# Side-chain changes in a nanobody against a DUF465 protein

The starting design is a nanobody (VHH) of 125 residues, and in the model it has no well-defined seat on its target, a DUF465 domain-containing protein from Rhodobacterales. Every structure here is computed, and every effect on binding is a judgment drawn from the modelled interface, not a measurement.

Target sequence: MWRTLPMAEMMHEIADDFPEFADKLTTMREADTGFAEKLAEYDLLNKKVIEAETREKPTHHFREEALKKKRALLKDEIYTVLSA

Starting design: AVQLQASGGGFVQPGGSLRLSCAASGFNISTFDMGWFRQAPGKEREFVSAISSDDGSTYYADSVKGRFTISRDNSKNTVYLQMNSLRAEDTATYYCAAGLFDNDDPDDPSEYYYWGQGTQVTVSS

Modelled complex:
């Protein structure tokens, strides 16, 4: 369940990765502006990863992996906040 | 909060040089692609330059290619635009922006999510 697993689904919400924190996610999104911004950044990255996964150009494979790494790092940051 | 602070603009004569800086806070520029756009009075905002976060690839509008150089310093969380051989038509407000573009669309403003307030560059004889 921890953050480092790859996320290759077409419509994957961050809440699906942290079901045990669903209530805290909702609460903190409303109460903590900085956390809400971090979640929005994750959603943007996730959208870009899904778009890259649907493309066939070879250069997109290197860009796709870089985006996945950025998404994974941000997911770890979000987990750190949730588990605090 | 996320903030992009552009600076370094000013008044310069044709043929001169300026270096613009864009300091970011609230996020790490290493995560995002960075770009520069400009808007002259009465004109549409136009793309100037961009730099990719993952491989450092740089992009330039044809009108500035060979004269402008974009760079980044991740340790200072800052992006730069070195502008040489300035011309009157370079007069504009210059905006820095952060986003996530594909290799094919570094010039698409919709791929940029955070925008600075801009810095004025005036090139006058």
């Amino acid at each position: 369940m921890w953050r480092t697993l790859p996320m290759a689904e077409m419509m994957h919400e961050i809440a699906d990765d942290f079901p045990e924190f669903a209530d805290k996610l909702t609460t903190m999104r409303e109460a903590d502006t900085g956390f809400a911004e971090k979640l929005a950044e994750y959603d943007l990255l996730n959208k870009k990863v899904i778009e890259a996964e649907t493309r066939e150009k070879p250069t997109h494979h290197f860009r796709e992996e870089a985006l996945k790494k950025k998404r994974a790092l941000l997911k770890d940051e979000i987990y750190t906040v949730l588990s605090a | 909060a996320v903030q992009l602070q552009a600076s370094g603009g000013g008044f310069v004569q044709p043929g001169g040089s300026l270096r613009l800086s864009c300091a970011a806070s609230g996020f790490n520029i290493s995560t995002f692609d960075m770009g520069w756009f400009r808007q002259a009075p009465g004109k549409e905002r136009e793309f100037v330059s961009a730099i990719s976060s993952d491989d450092g690839s740089t992009y330039y509008a044809d009108s500035v290619k060979g004269r402008f150089t974009i760079s980044r310093d991740n340790s200072k969380n800052t992006v730069y635009l070195q502008m040489n051989s300035l011309r009157a038509e370079d007069t504009a407000t210059y905006y820095c922006a952060a986003g996530l573009f594909d290799n094919d669309d570094p010039d698409d403003p919709s791929e940029y999510y955070y925008w600075g307030q801009g810095t004025q560059v005036t090139v006058s004889s």

Residues are numbered sequentially along each chain, without an antibody numbering scheme. Each design is built on the best one so far, called the template, and compared with it.

## CDR3 position 103 and CDR1

The Asn103Leu variant is likely to bind the target more avidly than the starting design. The nanobody now takes up a definite position, with Leu103 of CDR3 lying against the target's Arg63. Arginine has a hydrocarbon stretch beneath its charged tip, and leucine plausibly suits that surface better than a polar amide does. This design becomes the template.

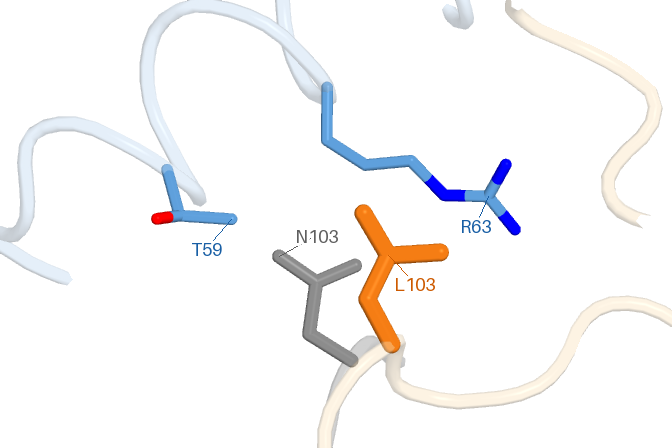
Asn103Leu beside target Thr59 and Arg63, with the old side chain in gray, the new one in orange and the target's residues in blue. Here and below, any dashes link polar atoms that lie close in one sampled model; some don't hold up in repeat predictions, and the text doesn't count them.

Against the target, the Ser30Gln/Leu103Glu variant is predicted to perform worse than the template. Ser30 only grazes target Lys70 in the template, while Leu103 rests on Arg63; the variant cannot be placed reliably. Glutamate could in principle pair with arginine, but no such pair is established. Loss of the nonpolar contact is a reasonable explanation, though the glutamine may contribute.

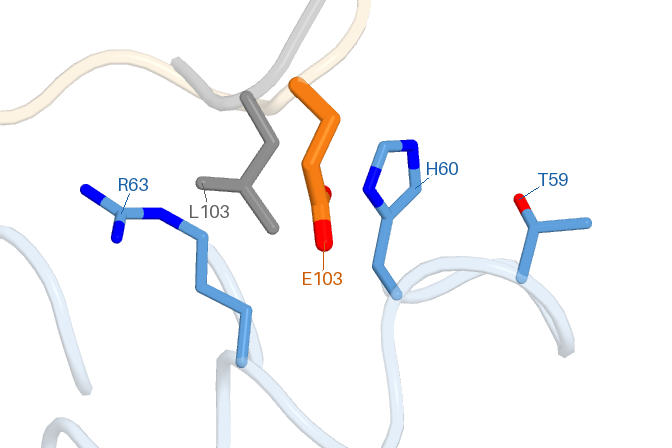
Leu103Glu with target Thr59, His60 and Arg63.

What Phe32Met/Asp33Ala does, basically, is reduce predicted binding sharply. In the template's CDR1, Phe32 leans on target Glu41 and Asp33 forms a salt bridge with target Arg63. With the ring swapped for a flexible chain and the charge removed, no clear binding position remains. Either loss could be responsible.

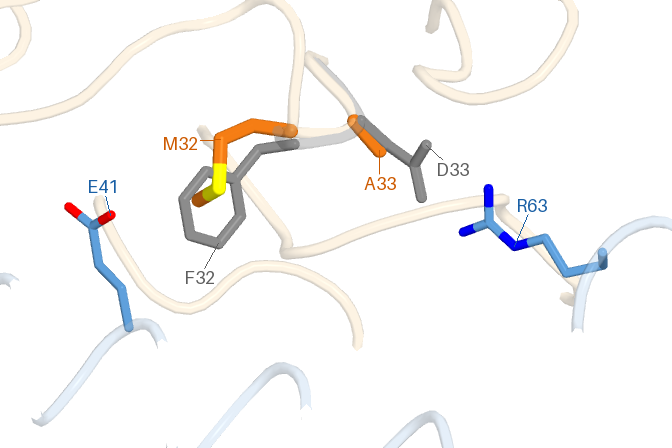
Phe32Met/Asp33Ala laid onto the template's pose, with target Glu41 and Arg63.

## CDR3 and CDR2 against the target's helices

The computed affinity conferred by Leu100Val/Asp104His falls far behind that of the template. The binder's Leu100 packs against target Leu45 and Lys48 and makes a backbone hydrogen bond to Lys48, whereas Asp104 only brushes target Lys57 and His60. The variant's placement is uncertain. Valine is shorter and branches next to the backbone, so it may fail to reach the helix, but its effect cannot be separated from the histidine's.

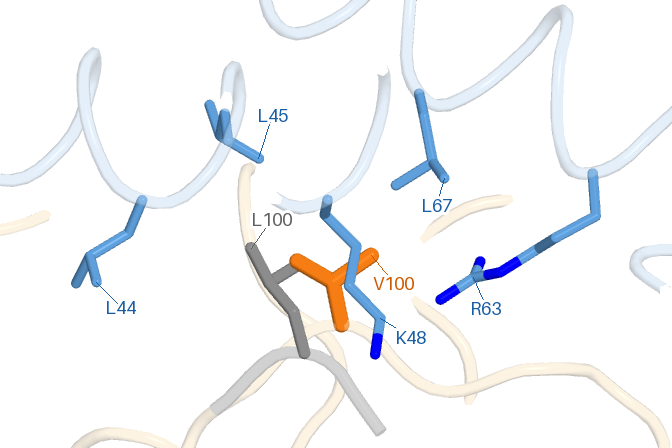
Leu100Val among target Leu44, Leu45, Lys48, Arg63 and Leu67.

Owing to Asp54Glu, the modelled complex weakens greatly. Asp54 in CDR2 sits against target Arg63 and Ala66 and forms a salt bridge with the arginine. Glutamate keeps the charge and adds just one methylene group, yet the nanobody no longer settles on the target. This suggests that the site needs the carboxylate at a particular distance from the backbone.

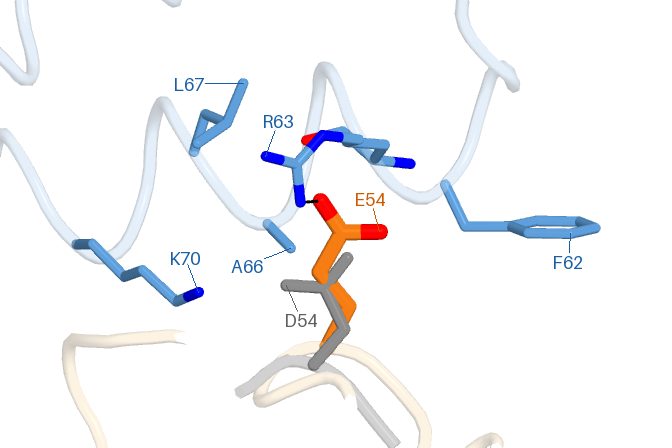
Asp54Glu with target Phe62, Arg63, Ala66, Leu67 and Lys70.

The Phe27Ile/Tyr113Lys variant is expected to bind more tightly than the template. The binder's Phe27 has a glancing contact with target Glu41, and Ile27 has no lasting one; Tyr113 packs against target Leu44, which Lys113 only skims. These lighter contacts do not explain the gain, but there are shifts elsewhere. Leu100 now reaches target Leu44, Leu103 adds target His60, and Tyr114 hydrogen-bonds to target Glu37, while Asp54 gives up Ala66.

Removing the rings may let the loops seat differently, although neither change can be credited alone. Both are carried forward in the new template.

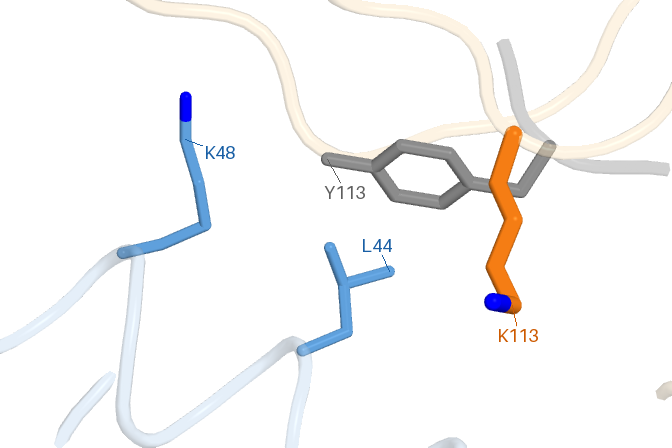
Tyr113Lys beside target Leu44 and Lys48.

## CDR2 around target Arg63

The Ser52Asn variant performs far worse than the template in the prediction. The binder's Ser52 makes only slight contact with target Arg63, but with asparagine there the model finds no dependable arrangement. So light a contact hardly accounts for the drop. One possibility is that the larger side chain crowds an arginine that Asp33, Asp54 and Leu103 also approach.

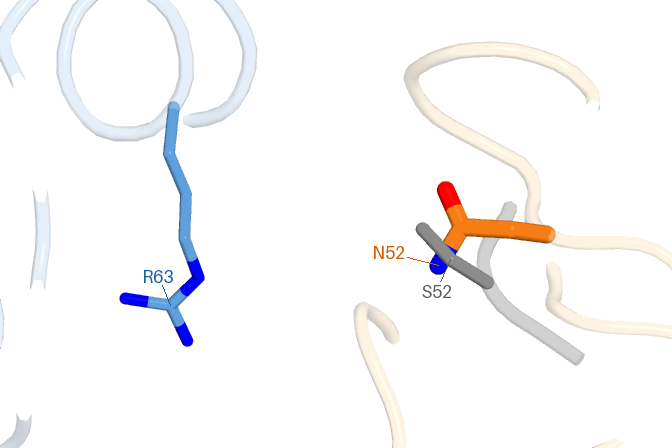
Ser52Asn next to target Arg63.

What Ser52Arg/Asp54Glu does is cut modelled binding severely. The template's Ser52 lies at the edge of target Arg63 and Asp54 pairs with its charge; the variant has no settled position. A new arginine would bring bulk and like charge close to Arg63. However, Asp54Glu alone is already very damaging on the earlier template, so the cost of Arg52 is unknown.

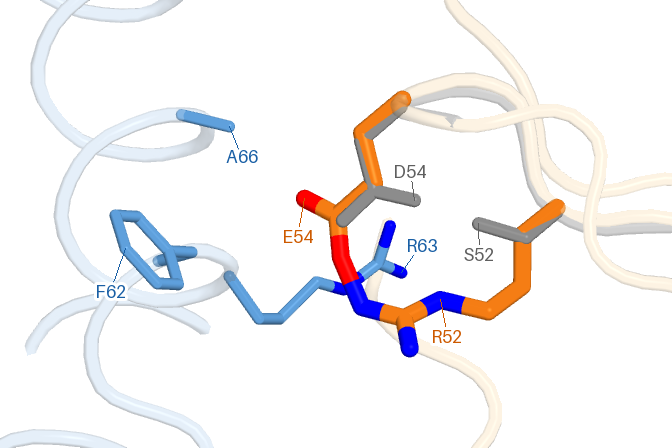
Ser52Arg/Asp54Glu overlaid on the template's pose, with target Phe62, Arg63 and Ala66.

## Polar and nonpolar contacts across the loops

The predicted affinity with Thr31Asp/Glu111Met trails the template's by a wide margin. The binder's Thr31 hydrogen-bonds to target Glu41 and makes a backbone hydrogen bond to Lys70, while Glu111 forms a salt bridge with target Lys48. No trustworthy pose survives the changes. Aspartate would put a negative charge near Glu41, and methionine cannot form the salt bridge, so both are plausible causes.

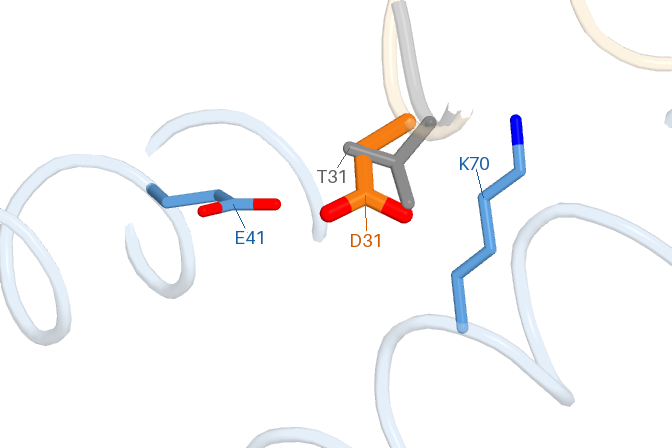
Thr31Asp laid onto the template's pose, with target Glu41 and Lys70.

With Phe32Tyr/Leu103Val, the computed complex weakens. The partners stay the same: Tyr32 lies on target Glu41 as phenylalanine does, and Val103 still meets target His60 and Arg63. The contacts therefore leave the decline unexplained. The added hydroxyl or the shorter aliphatic chain may simply fit less well.

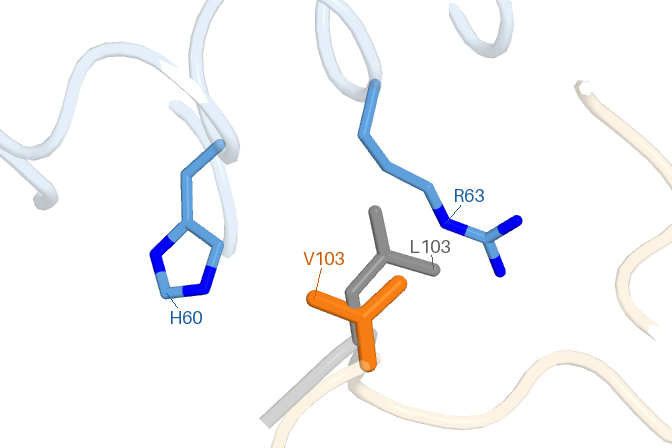
Leu103Val, from the paired change, with target His60 and Arg63.

The Asp54Glu/Asp104Ser variant is predicted to bind much less avidly than the template. In this template, Asp104 forms a salt bridge with target Lys57 and a hydrogen bond with His60, and Asp54 holds Arg63. The variant has no clear docking position. Serine lacks the charge to pair with lysine, but Asp54Glu could again be enough to account for the result.

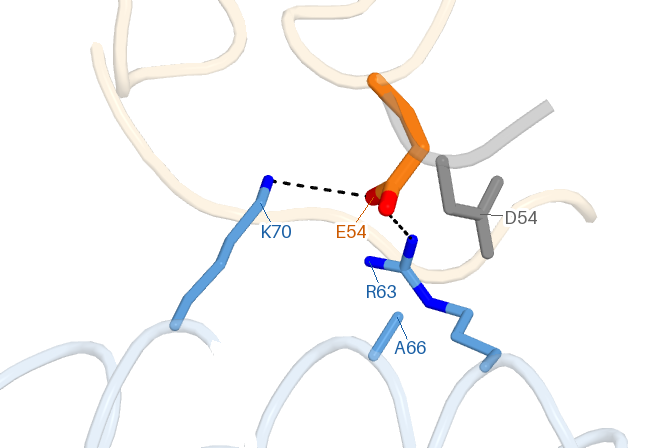
Asp54Glu with target Arg63, Ala66 and Lys70.

Against the target, Leu103Val alone is computed to perform worse than the template. Where leucine packs against target His60 and Arg63, valine here makes only marginal contact. Farther off, target Glu37 loses its hydrogen bond to Tyr114 and gains backbone hydrogen bonds from the binder's Ala1 and Val2. Leucine's reach or shape appears to matter as well as its nonpolar character. Valine could thus explain the decline of Phe32Tyr/Leu103Val, which leaves the effect of Tyr32 open.

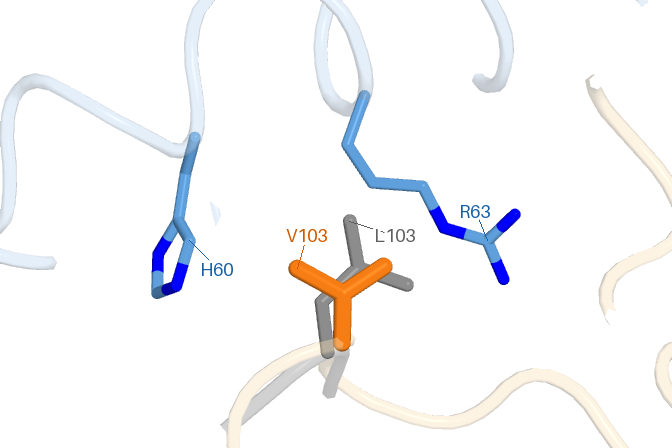
Leu103Val as a single change, with target His60 and Arg63.

In essence, Glu111Trp lowers predicted binding steeply. It removes the binder's salt bridge to target Lys48, and the nanobody's position becomes uncertain. A large ring may be hard to accommodate, but the design carrying methionine here also fares very poorly. The simplest reading of both is that Lys48 favors an acidic partner.

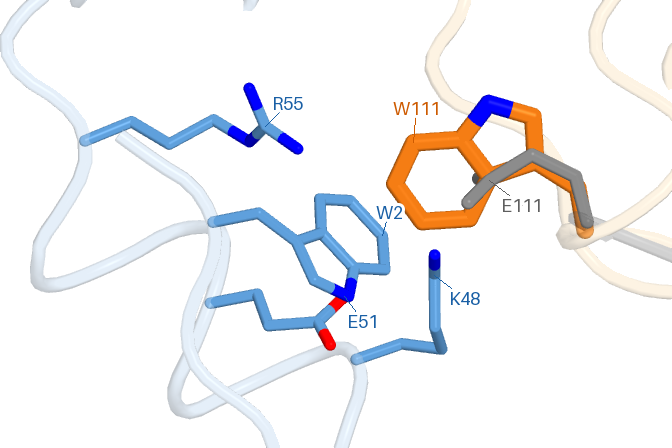
Glu111Trp overlaid on the template's pose, with target Trp2, Lys48, Glu51 and Arg55.

## The CDR1 edge and the acids of CDR2 and CDR3

The expected affinity of Gly26Tyr/Asp104Asn is below that of the template. Tyr26, despite its size, touches target Glu37 as lightly as glycine does, and the hydrogen bond from Tyr114 to Glu37 disappears. Asn104 keeps neither aspartate's salt bridge to target Lys57 nor its hydrogen bond to His60. Since the two side chains are nearly the same shape, charge probably sustains those contacts, though the tyrosine may share in the decline.

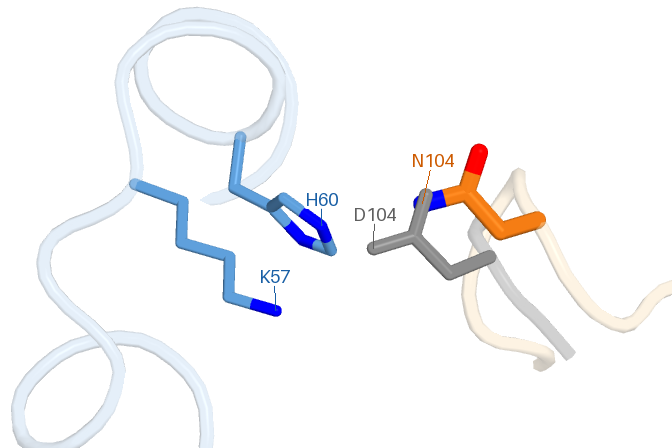
Asp104Asn with target Lys57 and His60.

Owing to Ile27Phe/Ile29Phe, the modelled complex strengthens. Neither isoleucine has a consistent contact with the target. The restored Phe27 packs against target Glu37, while Phe29 still has no steady partner there. Nearby, Asn28 gains a backbone hydrogen bond to target Glu41, Thr31 meets Leu45, and Phe32 meets Leu44.

The rings may shape CDR1 so that more of it lies along the helix, with Phe29 perhaps acting from within the nanobody. Their separate contributions are unresolved, and both enter the template.

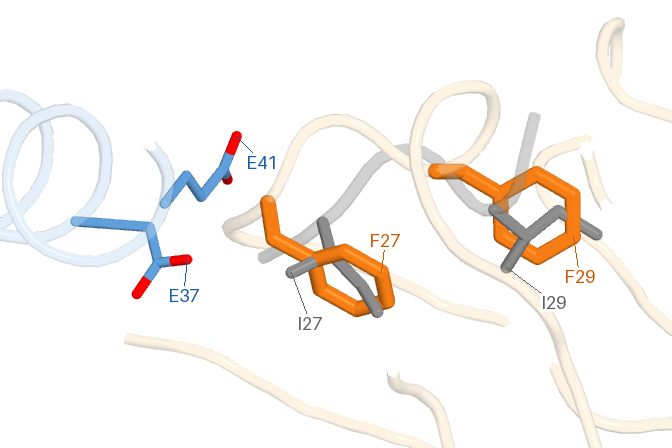
Ile27Phe/Ile29Phe with target Glu37 and Glu41.

The Asn28Lys/Asp54Lys variant is expected to bind far less avidly than the template. Asn28 supplies the backbone hydrogen bond to target Glu41, and Asp54 now forms salt bridges with both Arg63 and Lys70 of the target. The variant cannot be positioned with confidence. A backbone bond can in principle outlast a side-chain change, so the likelier cause is the charge reversal beside two basic residues, although it is not tested alone.

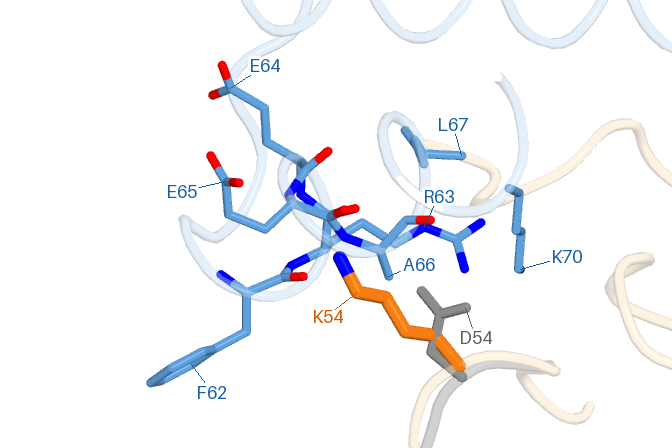
Asp54Lys laid onto the template's pose, with target residues Phe62 through Leu67 and Lys70.

## The whole interface

The best design overall is the template produced by Ile27Phe/Ile29Phe. Because position 27 is back to phenylalanine, it differs from the start by Ile29Phe/Asn103Leu/Tyr113Lys. It is predicted to bind far better than the starting design, with moderate confidence in the modelled interface.

Final design: AVQLQASGGGFVQPGGSLRLSCAASGFNFSTFDMGWFRQAPGKEREFVSAISSDDGSTYYADSVKGRFTISRDNSKNTVYLQMNSLRAEDTATYYCAAGLFDLDDPDDPSEYKYWGQGTQVTVSS

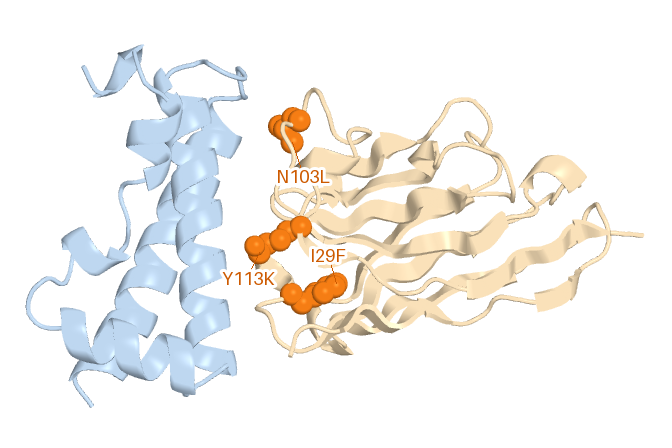
The whole final complex, with the target in pale blue, the binder in pale orange and the changed side chains Phe29, Leu103 and Lys113 as orange spheres.

The predictions favor a binder that covers two helical stretches of the target, Glu37 to Lys48 and Arg63 to Lys70, along with the loop residue His60. Target Arg63 is the focus. It takes salt bridges from Asp33 and Asp54, a backbone hydrogen bond from Phe101, and packing from Leu103. Single changes support a short acid at binder position 54, a small side chain at 52, and leucine over asparagine or valine at 103.

The target's lysines also favor acidic or polar partners: Glu111 for Lys48, Asp54 together with Ser53 and Thr31 for Lys70, and, less certainly, Asp104 for Lys57, a pair seen in an earlier template. The nonpolar patch at target Leu44 and Leu45 is covered by Leu100, Thr31, Phe32 and Lys113, while Phe27 and Tyr114 meet Glu37. The support for leucine at 100, lysine at 113 and phenylalanine at 27, 29 and 32 comes only from paired changes.

On these predictions, the changes to avoid are lengthening Asp54, removing or reversing the binder's interface acids, enlarging Ser52, and shortening the CDR3 leucines. Even conservative swaps such as aspartate to glutamate or leucine to valine carry a predicted cost, so this surface appears to need side chains matched in length as well as in charge or polarity.